Designing a nanobody against the fibronectin type-III domain of TRIM9

The surface this nanobody covers is a patch of beta strands and adjoining loops, mixing hydrophobic and charged side chains, on the fibronectin type-III domain of human TRIM9, an E3 ubiquitin ligase. Every structure and binding outcome here comes from prediction, not measurement.

Target: VPATPILQLEECCTHNNSATLSWKQPPLSTVPADGYILELDDGNGGQFREVYVGKETMCTVDGLHFNSTYNARVKAFNKTGVSPYSKTLVLQTSEV

Starting nanobody: QVQLQESGGGLVQPGGSLRLSCAASGFLEDYDLMYWVRQAPEKGLEWVSTINSDGDLIYYKDSVKGRFTVSRDNAKNTLYLQMNSLKPEDAAQYYCAKESGGFFSFSGSYASRGQGTQVTVSS

In silico complex, binder last:
Amino acid sequence: VPATPILQLEECCTHNNSATLSWKQPPLSTVPADGYILELDDGNGGQFREVYVGKETMCTVDGLHFNSTYNARVKAFNKTGVSPYSKTLVLQTSEV
Amino acid sequence: QVQLQESGGGLVQPGGSLRLSCAASGFLEDYDLMYWVRQAPEKGLEWVSTINSDGDLIYYKDSVKGRFTVSRDNAKNTLYLQMNSLKPEDAAQYYCAKESGGFFSFSGSYASRGQGTQVTVSS
Repeated sequence: VPATPILQLEECCTHNNSATLSWKQPPLSTVPADGYILELDDGNGGQFREVYVGKETMCTVDGLHFNSTYNARVKAFNKTGVSPYSKTLVLQTSEV
Repeated sequence: QVQLQESGGGLVQPGGSLRLSCAASGFLEDYDLMYWVRQAPEKGLEWVSTINSDGDLIYYKDSVKGRFTVSRDNAKNTLYLQMNSLKPEDAAQYYCAKESGGFFSFSGSYASRGQGTQVTVSS
């Protein structure tokens, strides 16, 4: 099972209807990940949904509402299982 | 560039089963991660399942785990989704998708998908 990834917001690349998120395995991790699952809530009601599943360590999520708050979390997986979720990251889209 | 075509959708009763197929025009084994995604009316794309080239790395969205089974037959260039115990919330247009390289956005992650096949669940 991979170690829990560390999730970050790329604030320079977060706009009124999009957010760019990146993640990495911890420096001391020895168990490789085969992929990651990035989740974002809908900004209303608190339900998370998968917005990225794949091998990359960065993703721009588009189609977001302006001036809105979202919660993000990420987990890693490999053939032996899936890691716990990262610490929940709070992000805010800008106004138009 | 591989082209994808989904089939096997239809109308079923709650609790029913369908088997979706995804035919690829190229060599499916050249792509590692393949996906099933779905979209209900007026909703965004929702990831359903992922399978790797060897078929030994398989993950499901929690709400379908235990009911859906993804598989691939690289010799036939075909990806399958067996859907059992179907519920009304599973009704959607279903797409298969291949892993996209390069820069990723949510829309870009699944941009290489077919036209989809409709699954309708009604009593």

Numbering runs sequentially along each chain, without an antibody scheme. Target residues are labelled as such; all others are the binder's. The template is the best design so far, initially the starting nanobody.

1. Q: Leu33 in CDR1 lies against target Gly54 and Lys55, and Phe106 in CDR3 against target Val51. What do L33W and F106Y do? A: Predicted affinity increases, and this becomes the template. Trp33 also reaches target Asp34 and Phe77, Tyr106 only grazes target Thr60 and Asp62, and Asp32 loses its packing against target Lys55. The indole's broader coverage may help, though neither replacement is tested alone.

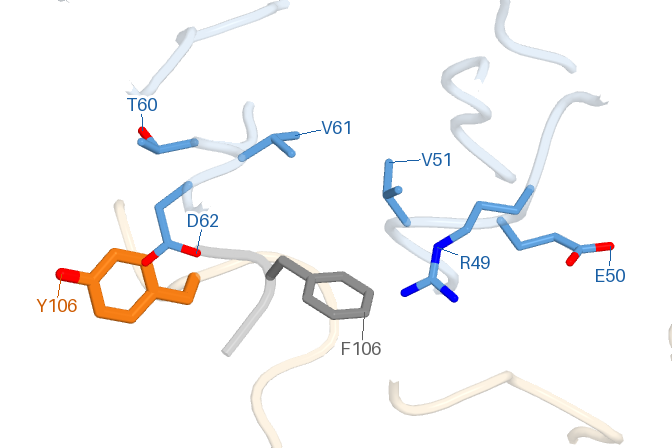
F106Y near target Val51, Thr60 and Asp62, with the old side chain gray, the new orange and target residues blue. Each close-up shows one of several predicted models, with close polar atoms joined by dashes; the text counts only contacts that most of the models share.

2. Q: Trp33 covers target Asp34, Gly54, Lys55 and Phe77, while Phe104 in CDR3 now has no steady partner. How do W33L and F104I fare? A: The design ranks about the same, so the template stays. Leu33 touches only target Lys55, and Ile104 meets target Tyr52. One gain may offset the other loss, or leucine may simply suffice.

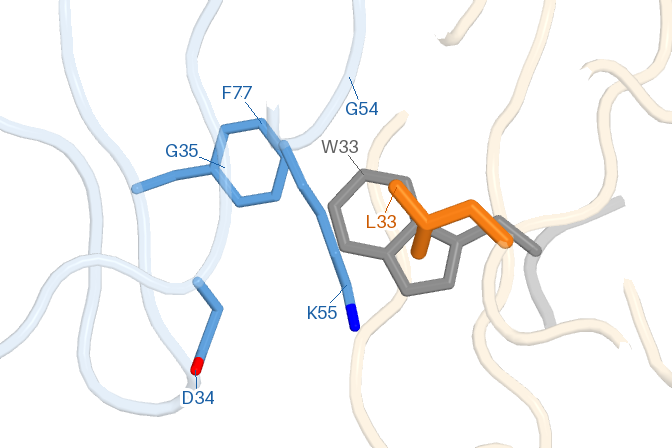
W33L beside target Asp34, Lys55 and Phe77.

3. Q: What if W33T changes that same tryptophan, and Y106D the tyrosine skimming target Thr60 and Asp62? A: The modelled interaction gets much weaker. No reliable pose emerges. Plausibly, threonine covers too little, and aspartate repels target Asp62.

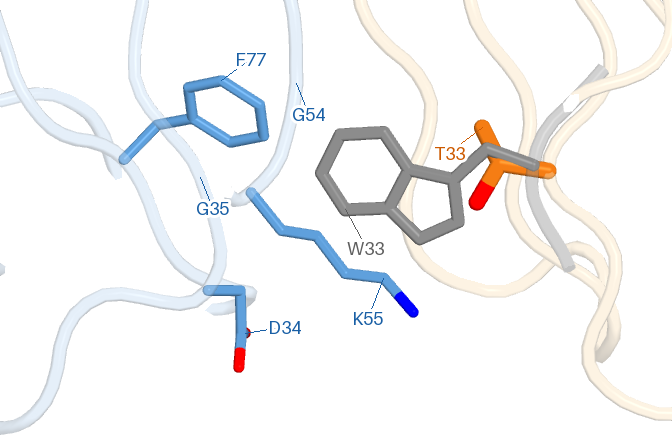
W33T overlaid on the template's pose, near target Lys55 and Phe77.

4. Q: Asp56 in CDR2 forms a salt bridge with target Lys79, and Trp33 leans on target Phe77. What follows from W33Y and D56Y? A: This design ranks far worse. Its placement is uncertain, but removing the charge pair may cost more than an aromatic ring can repay.

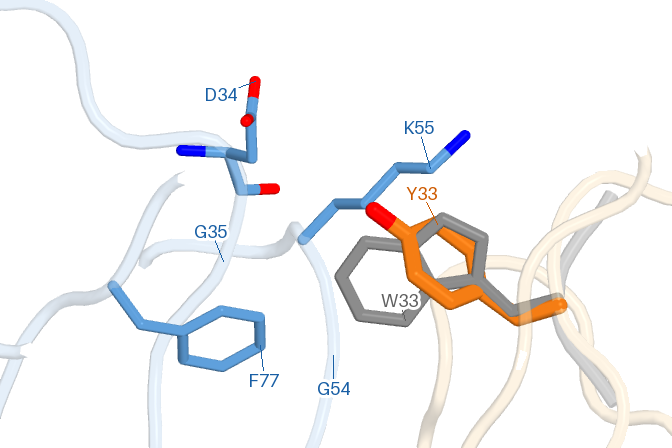
W33Y superimposed on the template's pose, beside target Asp34 and Phe77.

5. Q: Tyr35 in CDR1 rests on target Val53 and hydrogen-bonds to its backbone; Ser107 in CDR3 has no stable contact. What about Y35I with S107M? A: Predicted affinity decreases. The pose shifts, and Met107 meets target Asp62, but Ile35 finds no partner. Asp32 loses its salt bridge to target Lys55, and Trp33 leaves target Asp34 and Phe77. Tyrosine's reach and hydroxyl probably help seat CDR1.

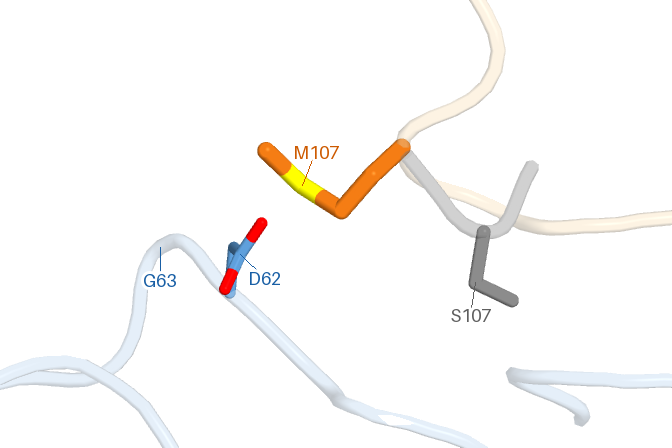
S107M near target Asp62 and Gly63, with the old binder laid onto the new pose.

6. Q: Trp33 and Tyr35 together span target Val53 to Lys55, while Ser107 is free. Where do W33P, Y35T and S107Q lead? A: The design is far inferior by the score. It cannot be placed dependably. Losing both rings likely strips away packing, and proline may distort the loop.

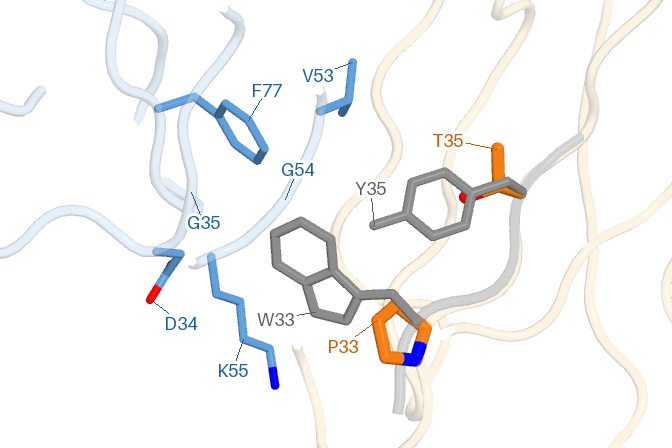
W33P and Y35T overlaid on the template's pose, near target Val53, Lys55 and Phe77.

7. Q: Leu57 in CDR2 nestles among target Asp34, Phe77, Asn78 and Lys79. What happens with L57M, plus S107F at the unengaged serine? A: The pair is expected to reduce affinity. Met57 keeps only target Asp34 and Phe77, Asp56 stops packing against target Lys79, and Phe107 gains nothing steady. Branched leucine may fit this corner better than flexible methionine.

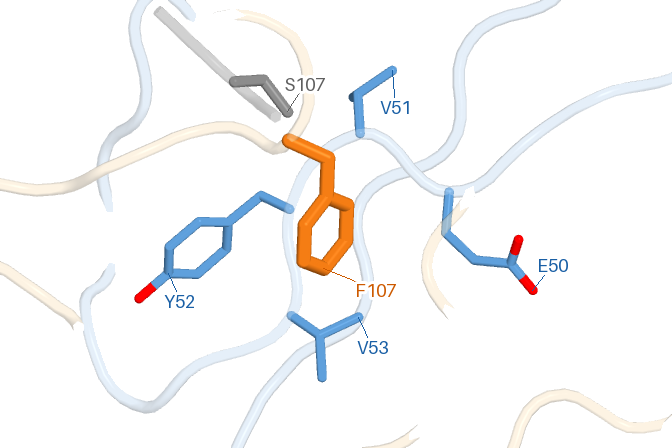
S107F near target Glu50 through Val53, with the old binder laid onto the new pose.

8. Q: Tyr106 brushes target Thr60 and Asp62, and Ser107 lacks a partner. How do Y106K and S107W compare? A: The modelled interaction gets weaker. Yet Trp107 contacts target Arg49, Val51 and Val61, Trp33 adds target Val53, and Lys106 grazes target Asp62. These contacts do not explain the decline.

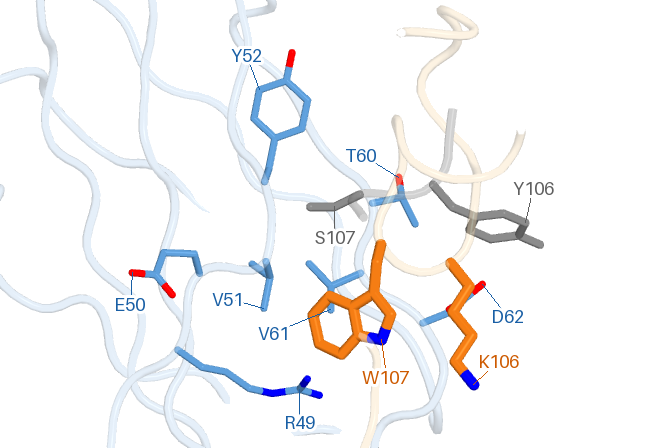
S107W and Y106K beside target Arg49, Val51, Val61 and Asp62.

9. Q: Asp56 pairs with target Lys79, and Tyr59 in CDR2 touches target Phe77 and Val82. What comes of D56Y and Y59F? A: Predicted affinity decreases sharply. Tyr56 touches target Lys79 without a salt bridge, Phe59 keeps only target Phe77, and Leu57 leaves target Asn78 and Lys79. Thr50 and Phe103 gain target Val53 and Tyr52, respectively. Both designs carrying D56Y fall steeply, suggesting that the charge matters.

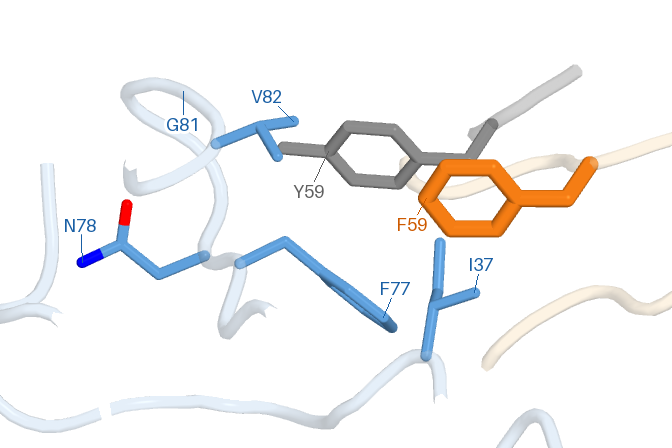
Y59F near target Ile37, Phe77 and Val82.

10. Q: Tyr35 holds target Val53, Tyr106 skims target Thr60 and Asp62, and Ser107 is unattached. What do Y35G, Y106W and S107E bring? A: The design ranks much worse. No trustworthy pose results. Glycine removes both ring and hydroxyl, a plausible cause, though the CDR3 replacements may contribute.

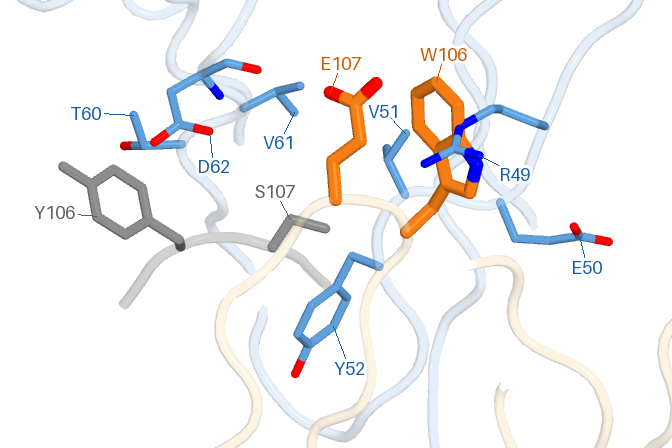
Y106W and S107E overlaid on the template's pose, near target Arg49, Val51 and Asp62.

11. Q: Trp33, Leu57 and Tyr59 all surround target Phe77. What is the effect of W33T, L57Y and Y59V? A: The result is inferior by the score. In a shifted pose, Thr33 disengages, Tyr57 meets target Asp34, Lys55 and Phe77, and Val59 retains target Phe77. Binder Asp62 pairs with target Lys75 and Tyr106 reaches target Arg49, but the salt bridges to target Lys55 and Lys79 break. The losses apparently outweigh the gains.

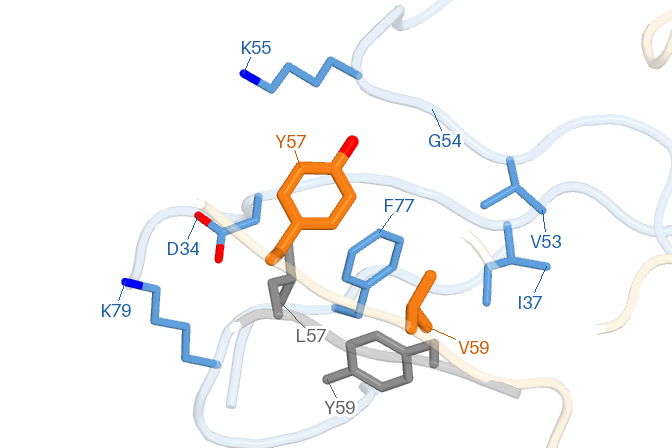
L57Y and Y59V beside target Asp34, Lys55 and Phe77.

12. Q: Thr50 in CDR2 just reaches target Val53, and Ser107 makes no lasting contact. How about T50M and S107I? A: They are expected to reduce affinity greatly. Without a credible pose the cause is unclear, though larger side chains could crowd the interface.

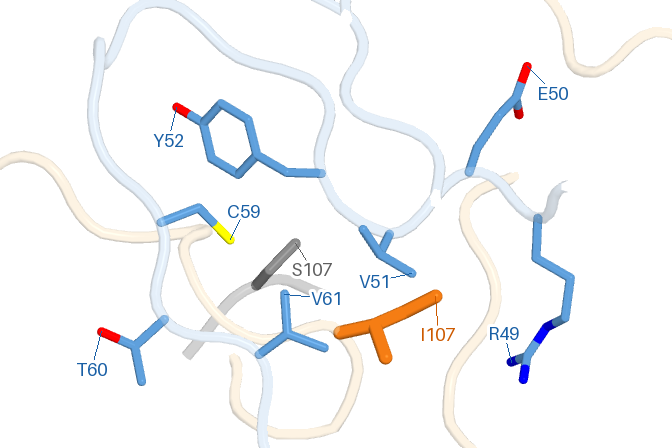
S107I near target Arg49, Val51 and Val61.

13. Q: Asp32 in CDR1 pairs with target Lys55, which Trp33 also touches. What do D32P and W33R yield? A: The modelled interaction gets far weaker. The binder has no well-defined placement. Arginine may be repelled by that lysine, and proline may strain CDR1.

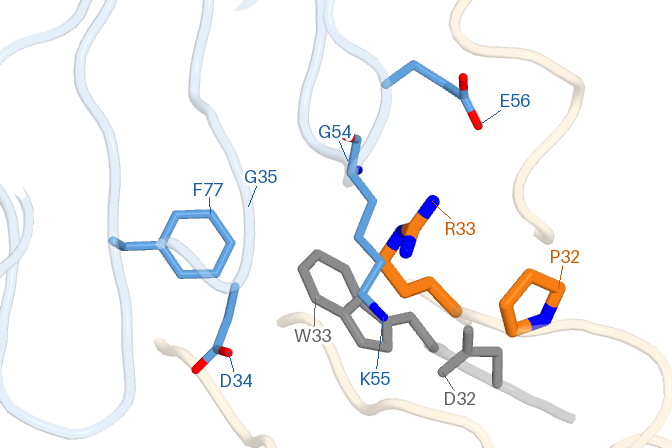
W33R and D32P beside target Asp34, Lys55 and Phe77.

14. Q: Tyr59 contacts target Phe77 and Val82, while Phe104 and Ser107 hold nothing steadily. What results from Y59T, F104V and S107G? A: The design ranks better and becomes the template. The pose shifts, with Thr59 keeping target Phe77 and binder Asp62 pairing with target Lys75. Val104 lies against target Cys59 and Val61 and forms backbone-to-backbone hydrogen bonds with target Thr60 and Asp62. Gly107's backbone bonds to target Arg49, while Gly102 and Phe103 engage target Thr60. Smaller side chains may let CDR3 settle along the strand, though no replacement earns sole credit.

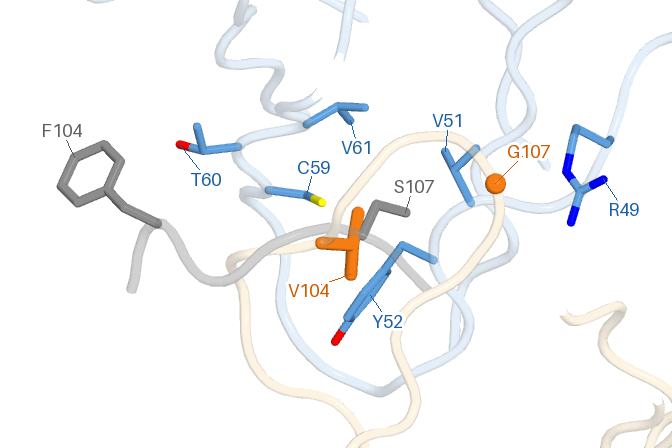
F104V and S107G near target Arg49, Cys59, Thr60 and Val61, with the old binder laid onto the new pose.

15. Q: Glu29 in CDR1 has no regular partner, and Gly102 in CDR3 shares a backbone hydrogen bond with target Thr60. What about E29F and G102N? A: The modelled interaction gets stronger, and both enter the template. Asn102 keeps that bond, adds one to the backbone of target Met58, and fits against target Tyr52, Glu56, Met58 and Cys59. Thr50 gains target Val53, although Asp32 loses its salt bridge and Trp33 leaves target Asp34. The new amide plausibly helps, but Phe29, despite lacking steady contact, could act indirectly.

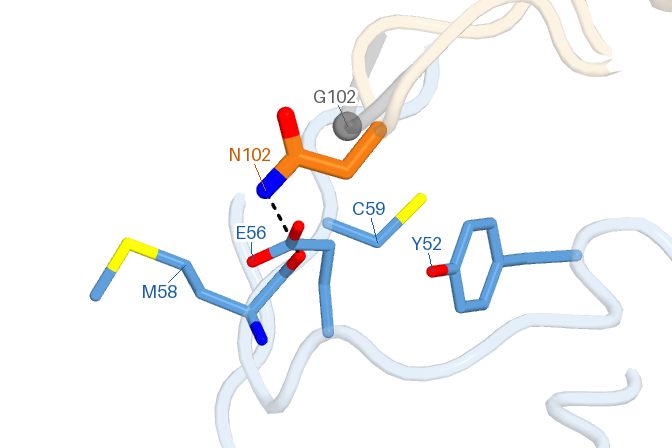
G102N among target Tyr52, Glu56, Met58 and Cys59.

16. Q: Ser53 and Ile58 in CDR2 lack stable contacts, while Phe103 in CDR3 rests on target Thr60 and Asp62. How do S53D, I58M and F103K fare? A: Predicted affinity is essentially unchanged, and the template stays. Binder Asp53 and Met58 remain unengaged, Lys103 grazes target Thr60, and Asn102 loses target Tyr52. The ring at 103 therefore seems dispensable.

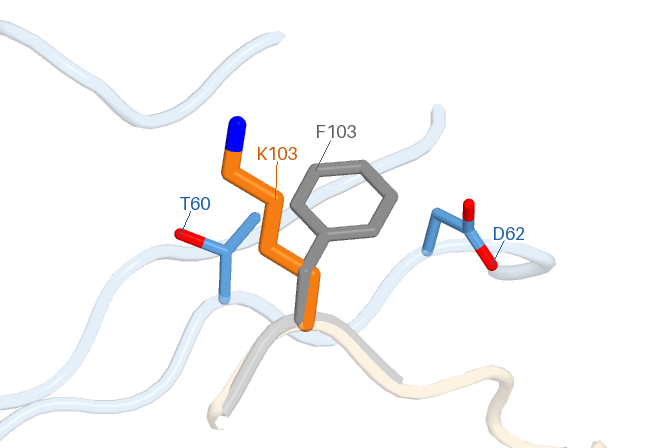
F103K beside target Thr60 and Asp62.

Design 15 is the best overall and ranks far better than the start, with a confidently predicted interface. It carries E29F, L33W, Y59T, G102N, F104V, F106Y and S107G.

Final nanobody: QVQLQESGGGLVQPGGSLRLSCAASGFLFDYDWMYWVRQAPEKGLEWVSTINSDGDLITYKDSVKGRFTVSRDNAKNTLYLQMNSLKPEDAAQYYCAKESGNFVSYGGSYASRGQGTQVTVSS

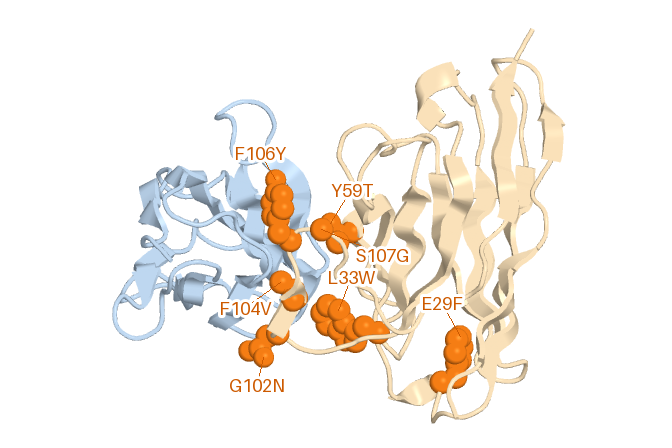
The final complex, with the target pale blue, the binder pale orange and side chains that differ from the start as orange spheres.

What does this target want from a binder? Around target Val53 and Phe77, the predictions favor a sizeable hydrophobic residue at 33, hydrogen-bonding tyrosine at 35 and leucine at 57, supported by framework Trp47. They also favor complementary charges: binder Asp56, Lys61 and Asp62 opposite target Lys79, Glu50 and Lys75, respectively.

In CDR3, they favor backbone pairing along target Thr60 to Asp62, with asparagine at 102, compact valine at 104 and glycine at 107. In this arrangement, Tyr106 lies against target Leu40, Arg49, Val51 and Leu64 and hydrogen-bonds to the backbone of target Asp41 and Asp42.

The predictions disfavor designs that remove Tyr35 or Asp56, put threonine, proline or arginine at 33, or enlarge 107. Because replacements always come in combination, each of these preferences remains an inference.